Student: What surface does this nanobody cover on its target, a SnoaL-like domain-containing protein?

The target sequence is: MTDATTPFDATDLPDVVKRYLRAHNEHDVPAASATLTPDATVTDDGRTYEGIPAIERWLDRATSEYTYTTTLIGAEHDGPDRYTVTQHLEGDFPGGTVDLRYRFALDQGLISHLTIAP

The starting binder is: QVQLQESGGGLVQPGGSLRLSCAASGYTSSRSTHNWVRQAPGEGREWVSGIYNDGDTTYYADSVKGRFTIARDNVKNTLYLLMDSLKSDDTAVYYCARVRISGAYSRIFSYWGQGTQVTVSS

Here is the predicted structure of the unmutated complex.
């Protein structure tokens, strides 16, 4: 974690990653899925969603039982076409905080794999 | 559906020790946070301790640091809270809770046990 971006600067992320994060935060399913390859996968909380229809259903699910804020606290370049973004969540759930890592793999300028985990 | 069941509560004298257990059954995700939360009579819930999904990172409320230890047994799918040097203000119902977070719009939801009573009284 000591080598994560400091200061954090979102302009260091590829445009496709920034588009995904904005679309995700705005609950814009078509904009989010437009950043993905046709055979993209998302792995979230140990479950894997393959292909655009499955990922769109994953994005369109119901809202949380808790209230919280999300702050982007880190970004890393992990290698060619590989990026990790760290988001800090703070709210009224047990424990009160959690950091989530969003690990992106790109293929020809689109997101081919996304893994989300603490 | 995950089902959580606490056990190990009881009546102890100040300075005593108890070990709480929380057995999980049903569908389980190894990517949850695992927590102990307590509620004293007439009060709101107070988070006590948590262990994150990586298994090595443990957290404690200031009120219990140095006295309580949280641990997980992944083979038995069981969460533990070892409570030492108990005080009267530790008297509460103790719940285990698993918190899942989904990256799809940061959905957070939880599963709770039914609670086990701990009473610290002379």
């Amino acid at each position: 974690m000591t080598d994560a971006t400091t200061p954090f600067d979102a302009t260091d992320l590829p445009d496709v990653v920034k588009r995904y994060l904005r679309a995700h935060n705005e609950h814009d399913v078509p904009a989010a899925s437009a950043t993905l390859t046709p055979d993209a996968t998302v792995t979230d909380d140990g479950r894997t969603y393959e292909g655009i229809p499955a990922i769109e259903r994953w994005l369109d699910r119901a809202t949380s039982e808790y209230t919280y804020t999300t702050t982007l606290i880190g970004a890393e370049h992990d290698g060619p076409d590989r990026y990790t973004v760290t988001q800090h969540l703070e709210g009224d759930f047990p424990g009160g905080t959690v950091d989530l890592r969003y690990r992106f793999a790109l293929d020809q300028g689109l997101i081919s794999h996304l893994t989300i985990a603490p | 559906q995950v089902q959580l069941q606490e056990s190990g509560g009881g009546l102890v004298q100040p300075g005593g020790s108890l070990r709480l257990s929380c057995a999980a059954s049903g569908y389980t995700s190894s990517r949850s946070t695992h927590n102990w939360v307590r509620q004293a009579p007439g009060e709101g819930r107070e988070w006590v301790s948590g262990i994150y999904n990586d298994g090595d990172t443990t957290y404690y409320a200031d009120s219990v640091k140095g006295r309580f230890t949280i641990a997980r047994d992944n083979v038995k799918n069981t969460l533990y809270l070892l409570m030492d040097s108990l005080k009267s203000d530790d008297t509460a119902v103790y719940y285990c809770a698993r918190v899942r977070i989904s990256g799809a719009y940061s959905r957070i939801f939880s599963y709770w046990g039914q609670g086990t009573q701990v009473t610290v009284s002379s």

Tutor: The modelled site is a patch of loops, strands and helices, although the starting binder cannot be placed reliably. All structures and changes in binding here come from computation, not measurement. Numbering runs sequentially along each chain, with no antibody scheme.

Student: The first trial puts arginine in place of Gly103 and phenylalanine in place of Tyr105, in the binder's CDR3 loop, with starting contacts unknown. Do you estimate that this strengthens, weakens or preserves binding?

Tutor: Weakens, by this estimate. Neither design has a dependable pose, so contacts cannot explain why. The starting binder stays.

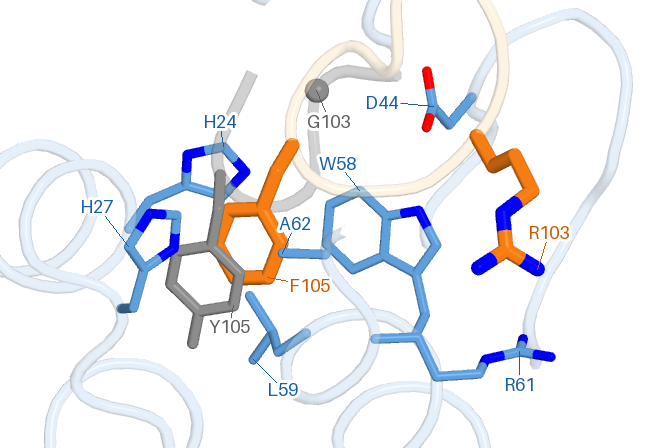
Arg103 and Phe105 near target His24, Asp44 and Leu59, with old side chains gray, new ones orange and target residues blue. In every panel, a dashed line is a polar contact in that particular model; the text follows the consensus of the predictions, so the two can differ.

Student: Should I prioritize tyrosine in place of Ser29, in CDR1, whose contacts are also unknown?

Tutor: Yes; predicted binding rises, making this the best design so far. Tyr29 makes no lasting contact with the target, so the cause is unclear.

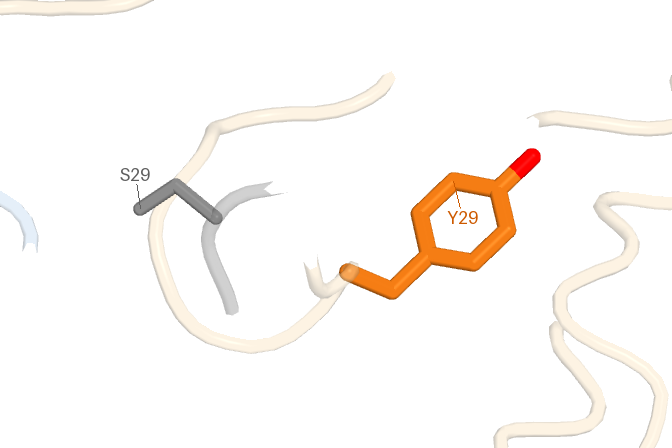
Tyrosine in place of Ser29, with the old binder overlaid on the new pose and no target residue close enough to draw.

Student: Next come serine in place of that Tyr29 and asparagine in place of Arg31, which grazes target Asp45, Gly46 and Ala117. What's that likely to do to binding?

Tutor: Likely enhance it, and both are kept. Ser29 hydrogen-bonds to target Asp45, while Asn31 bonds to Asp44, Asp45 and the Ile116 backbone and rests against Pro118. Asn31 is now the only difference from the start, so it earns the credit. Its short amide probably fits where arginine is too long.

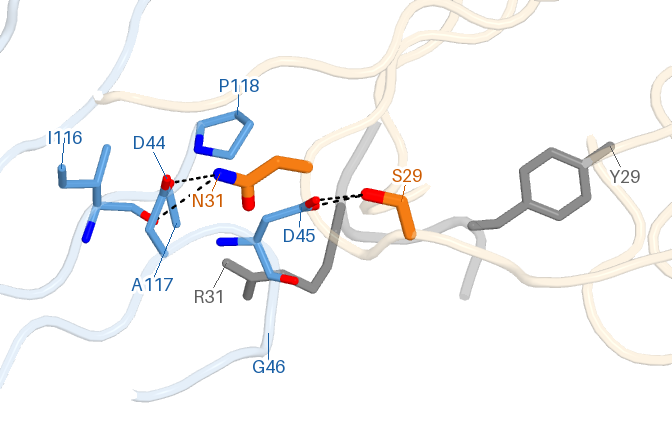
Asn31 and Ser29 with target Asp44, Asp45, Ile116 and Pro118.

Student: The backbone of binder Gly103 hydrogen-bonds to target His24, Asp44 and Tyr102. I wonder whether phenylalanine in its place makes a weaker binder.

Tutor: Yes, a far weaker one in the prediction, with no reliable pose. Glycine, having no side chain, probably lets the loop approach closely enough to make those bonds.

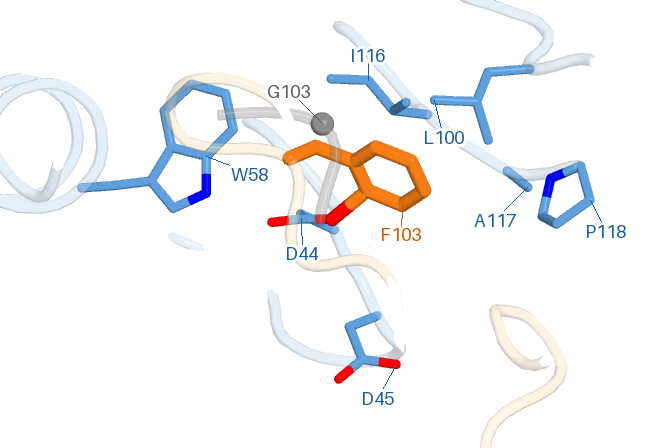
Phenylalanine in place of Gly103, near target Asp44, Trp58 and Ile116.

Student: Binder Ser102 hydrogen-bonds to target Asp44, and Ser110 to target Glu65 and Tyr66. Tell me if glycine in place of Ser102, with arginine in place of Ser110, compromises binding.

Tutor: Yes, predicted binding is badly compromised, and the placement becomes uncertain. Losing the serine hydroxyls may cost hydrogen bonds, but either substitution could be responsible.

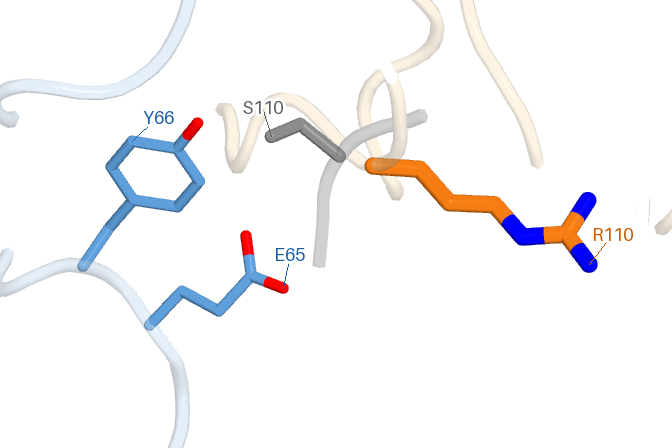
Arginine in place of Ser110, overlaid on the earlier pose beside target Glu65 and Tyr66.

Student: What's the outcome of arginine in place of Asn31 and methionine in place of Tyr105? The asparagine has its bonds around target Asp44, and the tyrosine lies against target His24, His27 and Leu59.

Tutor: A large reduction in computed binding, with no trustworthy pose. Restoring arginine undoes an earlier gain. Losing the aromatic ring may add to the cost, though this trial cannot show that.

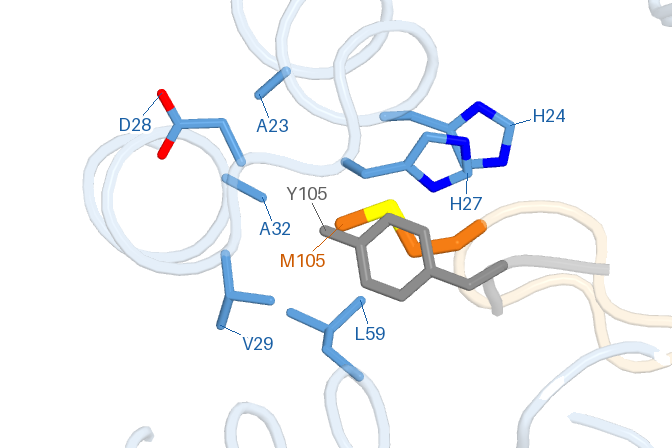
Methionine in place of Tyr105, near target His24, His27 and Leu59.

Student: What's your estimate for phenylalanine in place of Ala97, which sits at the base of CDR3 without consistently touching the target?

Tutor: It weakens binding, by this estimate. The pose is uncertain, and no contact of Ala97 explains the loss. Perhaps the bulky ring disturbs the support for the loop.

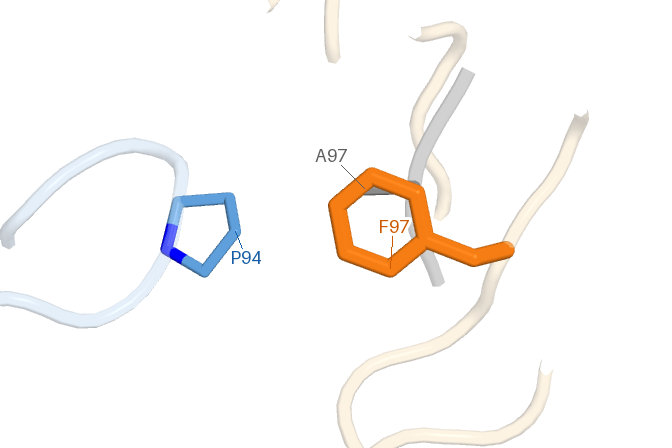
Phenylalanine in place of Ala97, near target Pro94.

Student: Binder Ile108 nestles against target Tyr66, Tyr68 and Phe93, while its backbone bonds to Ser64 and Glu65. Should I prioritize histidine in its place?

Tutor: No, deprioritize it; predicted binding falls sharply, and no clear pose emerges. That aromatic cluster probably suits a branched hydrocarbon better than a polar ring.

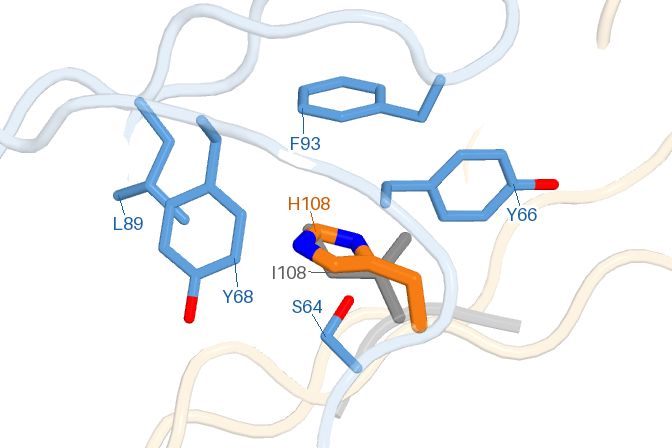
Histidine in place of Ile108, among target Tyr66, Tyr68 and Phe93.

Student: Binder Thr33 only brushes target Val98, and Gly103 makes the backbone bonds we discussed. What's isoleucine in place of Thr33, with phenylalanine in place of Gly103, likely to do?

Tutor: Likely diminish binding greatly, leaving the pose unresolved. Phe103 does that alone, so we learn little about Ile33 except that it offers no rescue.

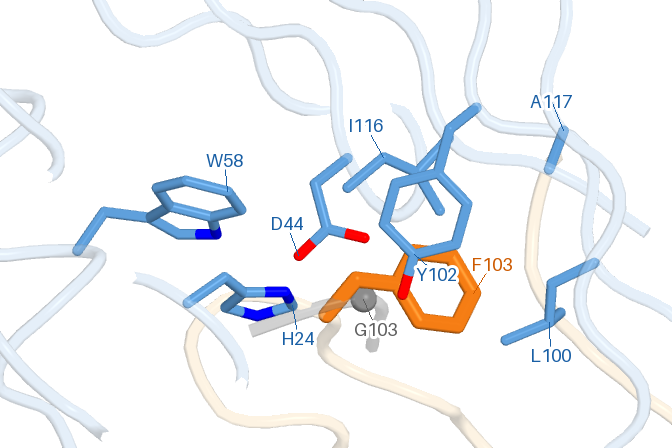
Phenylalanine in place of Gly103, near target His24, Asp44 and Tyr102.

Student: Binder Ser30 hydrogen-bonds to target Asp45 and Gly46, and Arg100 forms a salt bridge with that aspartate. Might lysine in place of Ser30 and glycine in place of Arg100 make a weaker binder?

Tutor: Not weaker, just about equivalent in the prediction, and the pair is not kept. Lys30 only skims Asp45 and Gly100 has no stable contact, while binder Arg107 now meets target Thr63. The salt bridge seems dispensable, perhaps because water competes for both charges.

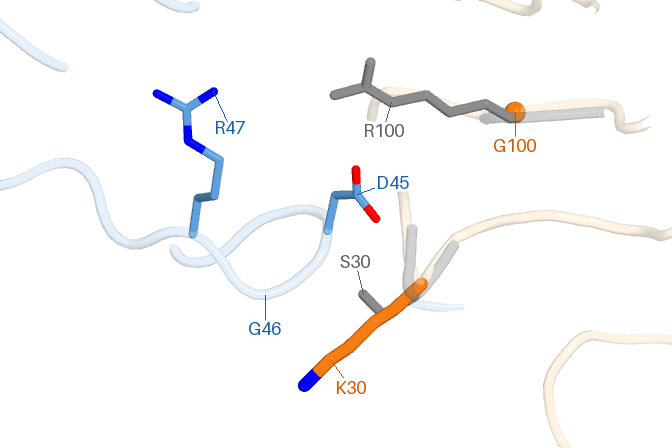
Lys30 and Gly100 with target Asp45, Gly46 and Arg47.

Student: Binder Ile101 touches target Val98 and Leu100, and Arg107 lies against target Arg61. Tell me if phenylalanine in place of Ile101 and serine in place of Arg107 compromise binding.

Tutor: They don't; they strengthen predicted binding, giving the best design so far. Phe101 adds target Phe93 to the existing contacts. Ser107 touches target Ala62 and bonds to the Thr63 backbone, while binder Asn35 loses contact with target Pro94. Aromatic packing, relief from neighbouring positive charges, or both could explain the gain.

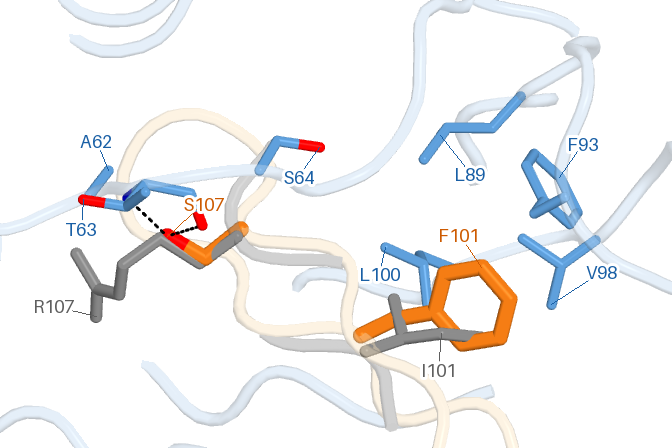
Phe101 and Ser107 with target Ala62, Thr63, Phe93 and Val98.

Student: What's the binding outcome of proline in place of Ser106, which touches target Tyr68 and hydrogen-bonds to it through the backbone?

Tutor: A large predicted improvement, and it is carried forward. Pro106 keeps that bond and fits against target His24, Tyr68, Leu89 and Leu100. Elsewhere, binder Asn35 regains target Pro94, and binder Tyr52 reaches Pro118. The proline ring probably fills a largely nonpolar pocket, and it may also stiffen the loop.

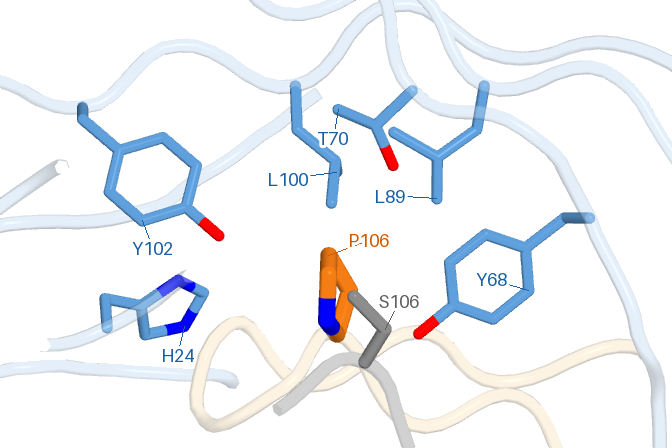
Proline in place of Ser106, among target His24, Tyr68, Leu89 and Leu100.

Student: Could you estimate whether serine in place of Arg100, the salt-bridge partner of target Asp45, strengthens, weakens or preserves binding?

Tutor: Roughly preserves it, by this estimate, so Arg100 stays. Ser100 makes no persistent contact. Binder Ser102 switches its bond from target Asp44 to Asp45, while Gly103 and Asn35 let go of target His24 and Pro94, respectively. This single substitution is better evidence that the salt bridge adds little.

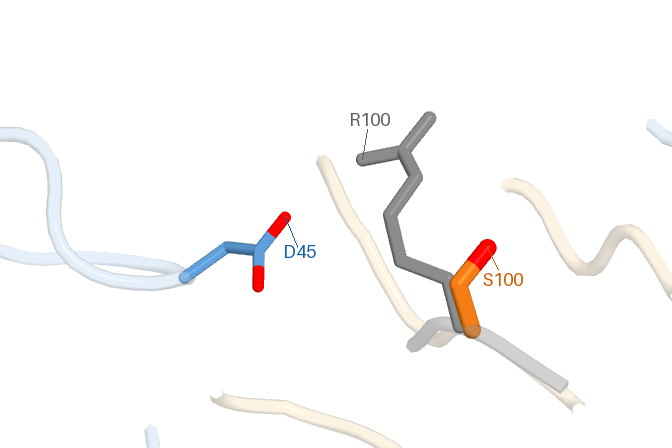
Serine in place of Arg100, near target Asp45.

Student: Should I prioritize leucine in place of Pro106, in that pocket, together with lysine in place of Ser107, which bonds to the target's Thr63 backbone?

Tutor: No; computed binding falls steeply. Leu106 keeps target His24 and Tyr68 but trades Leu89 and Leu100 for Thr70 and Tyr102. Lys107 stretches along target Arg61 through Ser64, bonding to the Arg61 backbone, and binder Phe109 loses target Thr63. Branched leucine may fit poorly, or positive charge near Arg61 may be costly; the trial cannot separate the two.

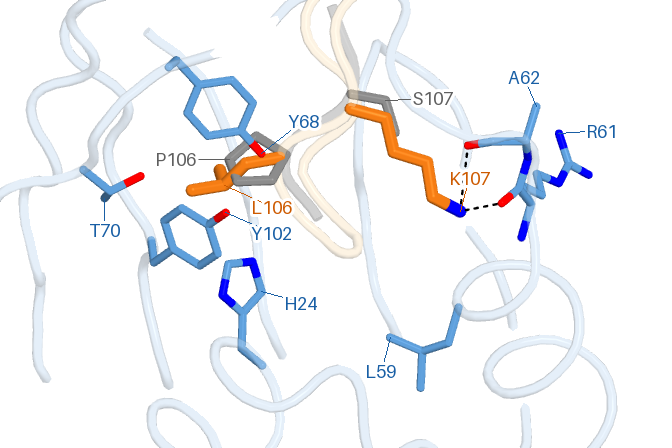
Leu106 and Lys107 with target His24, Arg61, Tyr68 and Thr70.

Student: What's methionine in place of the pocket's Pro106 likely to do, along with threonine in place of Ser30, whose backbone bonds to target Asp45?

Tutor: Likely next to nothing, and neither is kept. Met106 touches target Tyr68, Leu89, Leu100 and Ile116, and Thr30 adds a bond to the target's Gly46 backbone, while binder Ser102 and Gly103 lose some hydrogen bonding. Flexible methionine seems able to serve here, suggesting that filling the pocket matters more than rigidity, though Thr30 could mask a cost.

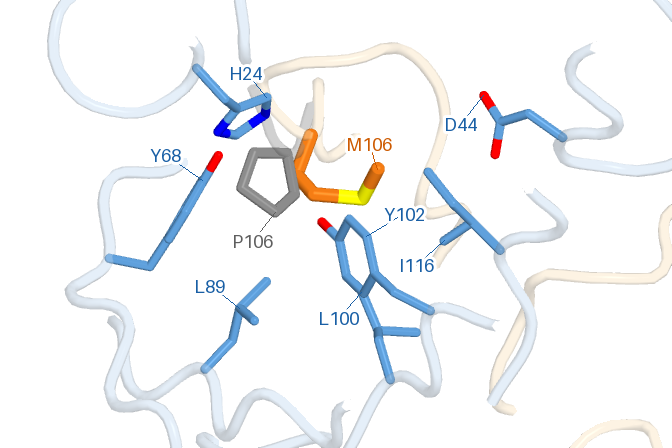
Methionine in place of Pro106, among target Tyr68, Leu89, Leu100 and Ile116.

Student: I wonder whether glycine in place of Pro106, against target His24, Tyr68 and those leucines, makes a weaker binder.

Tutor: Yes, a weaker one, as modelled. Gly106 retains the backbone bond to Tyr68 but none of the packing, which supports the idea that the pocket needs filling.

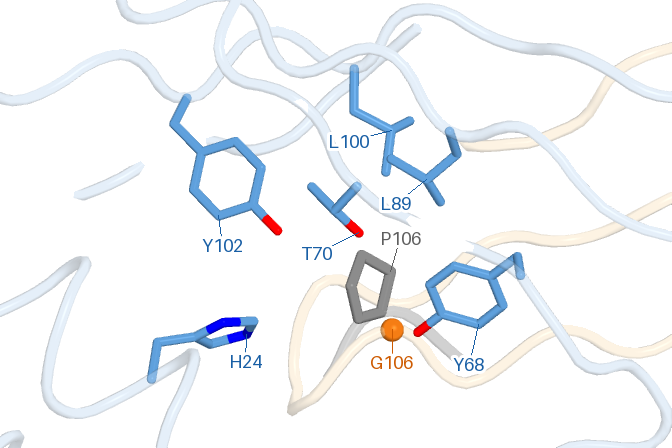
Glycine in place of Pro106, near target His24, Tyr68, Leu89 and Leu100.

Student: In CDR1, Tyr27 lightly touches target Asp45 and Arg47, and Ser30 has its backbone bond to Asp45. What's the outcome of arginine in place of Tyr27 and aspartate in place of Ser30?

Tutor: A predicted improvement, and both are kept. Arg27 has no regular partner on the target, while Asp30 keeps the backbone bond and rests against Asp45 and Gly46. Binder Ser102 shifts from target Asp44 toward Asp45, and Trp47 and Gly103 lose contact with target Pro94 and His24, respectively. These contacts don't explain the gain, especially with like charges adjacent, and neither substitution can be credited alone.

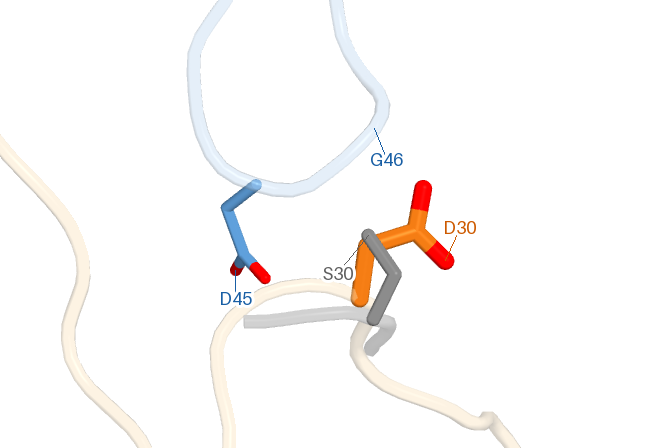
Aspartate in place of Ser30, beside target Asp45 and Gly46.

Student: Which design ranks highest overall?

Tutor: That one, with predicted binding far better than the starting binder's. It differs from the start by Arg27, Asp30, Asn31, Phe101, Pro106 and Ser107.

Its sequence is: QVQLQESGGGLVQPGGSLRLSCAASGRTSDNSTHNWVRQAPGEGREWVSGIYNDGDTTYYADSVKGRFTIARDNVKNTLYLLMDSLKSDDTAVYYCARVRFSGAYPSIFSYWGQGTQVTVSS

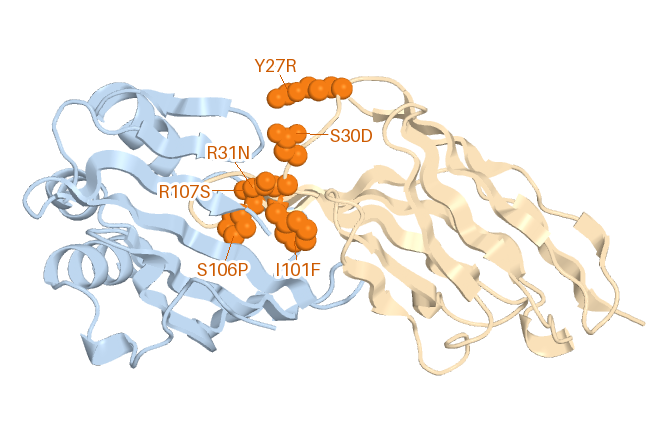
The whole final complex, with the target pale blue, the binder pale orange and side chains that differ from the start as orange spheres.

Student: So what does this target want from a binder?

Tutor: The predictions favor a closely fitting CDR3, which carries most of the interface. That means glycine at 103 for a close approach to target Asp44, and nonpolar isoleucine at 108 against target Tyr66, Tyr68 and Phe93. At 106 they favor proline, or possibly methionine, reaching target Leu89 and Leu100. In CDR1, they favor asparagine at 31, hydrogen-bonding to the target's paired aspartates.

Support for binder Phe101, Ser107, Arg27 and Asp30 comes from paired substitutions, as does the case for keeping Ser102, Tyr105 and Ser110, so each is less certain. The Arg100 salt bridge appears optional.

The predictions argue against bulk at binder positions 97 and 103, arginine at 31, histidine at 108, and serine or glycine at 106. More tentatively, they disfavor leucine at 106 and a positive charge at 107, beside the target's Arg61.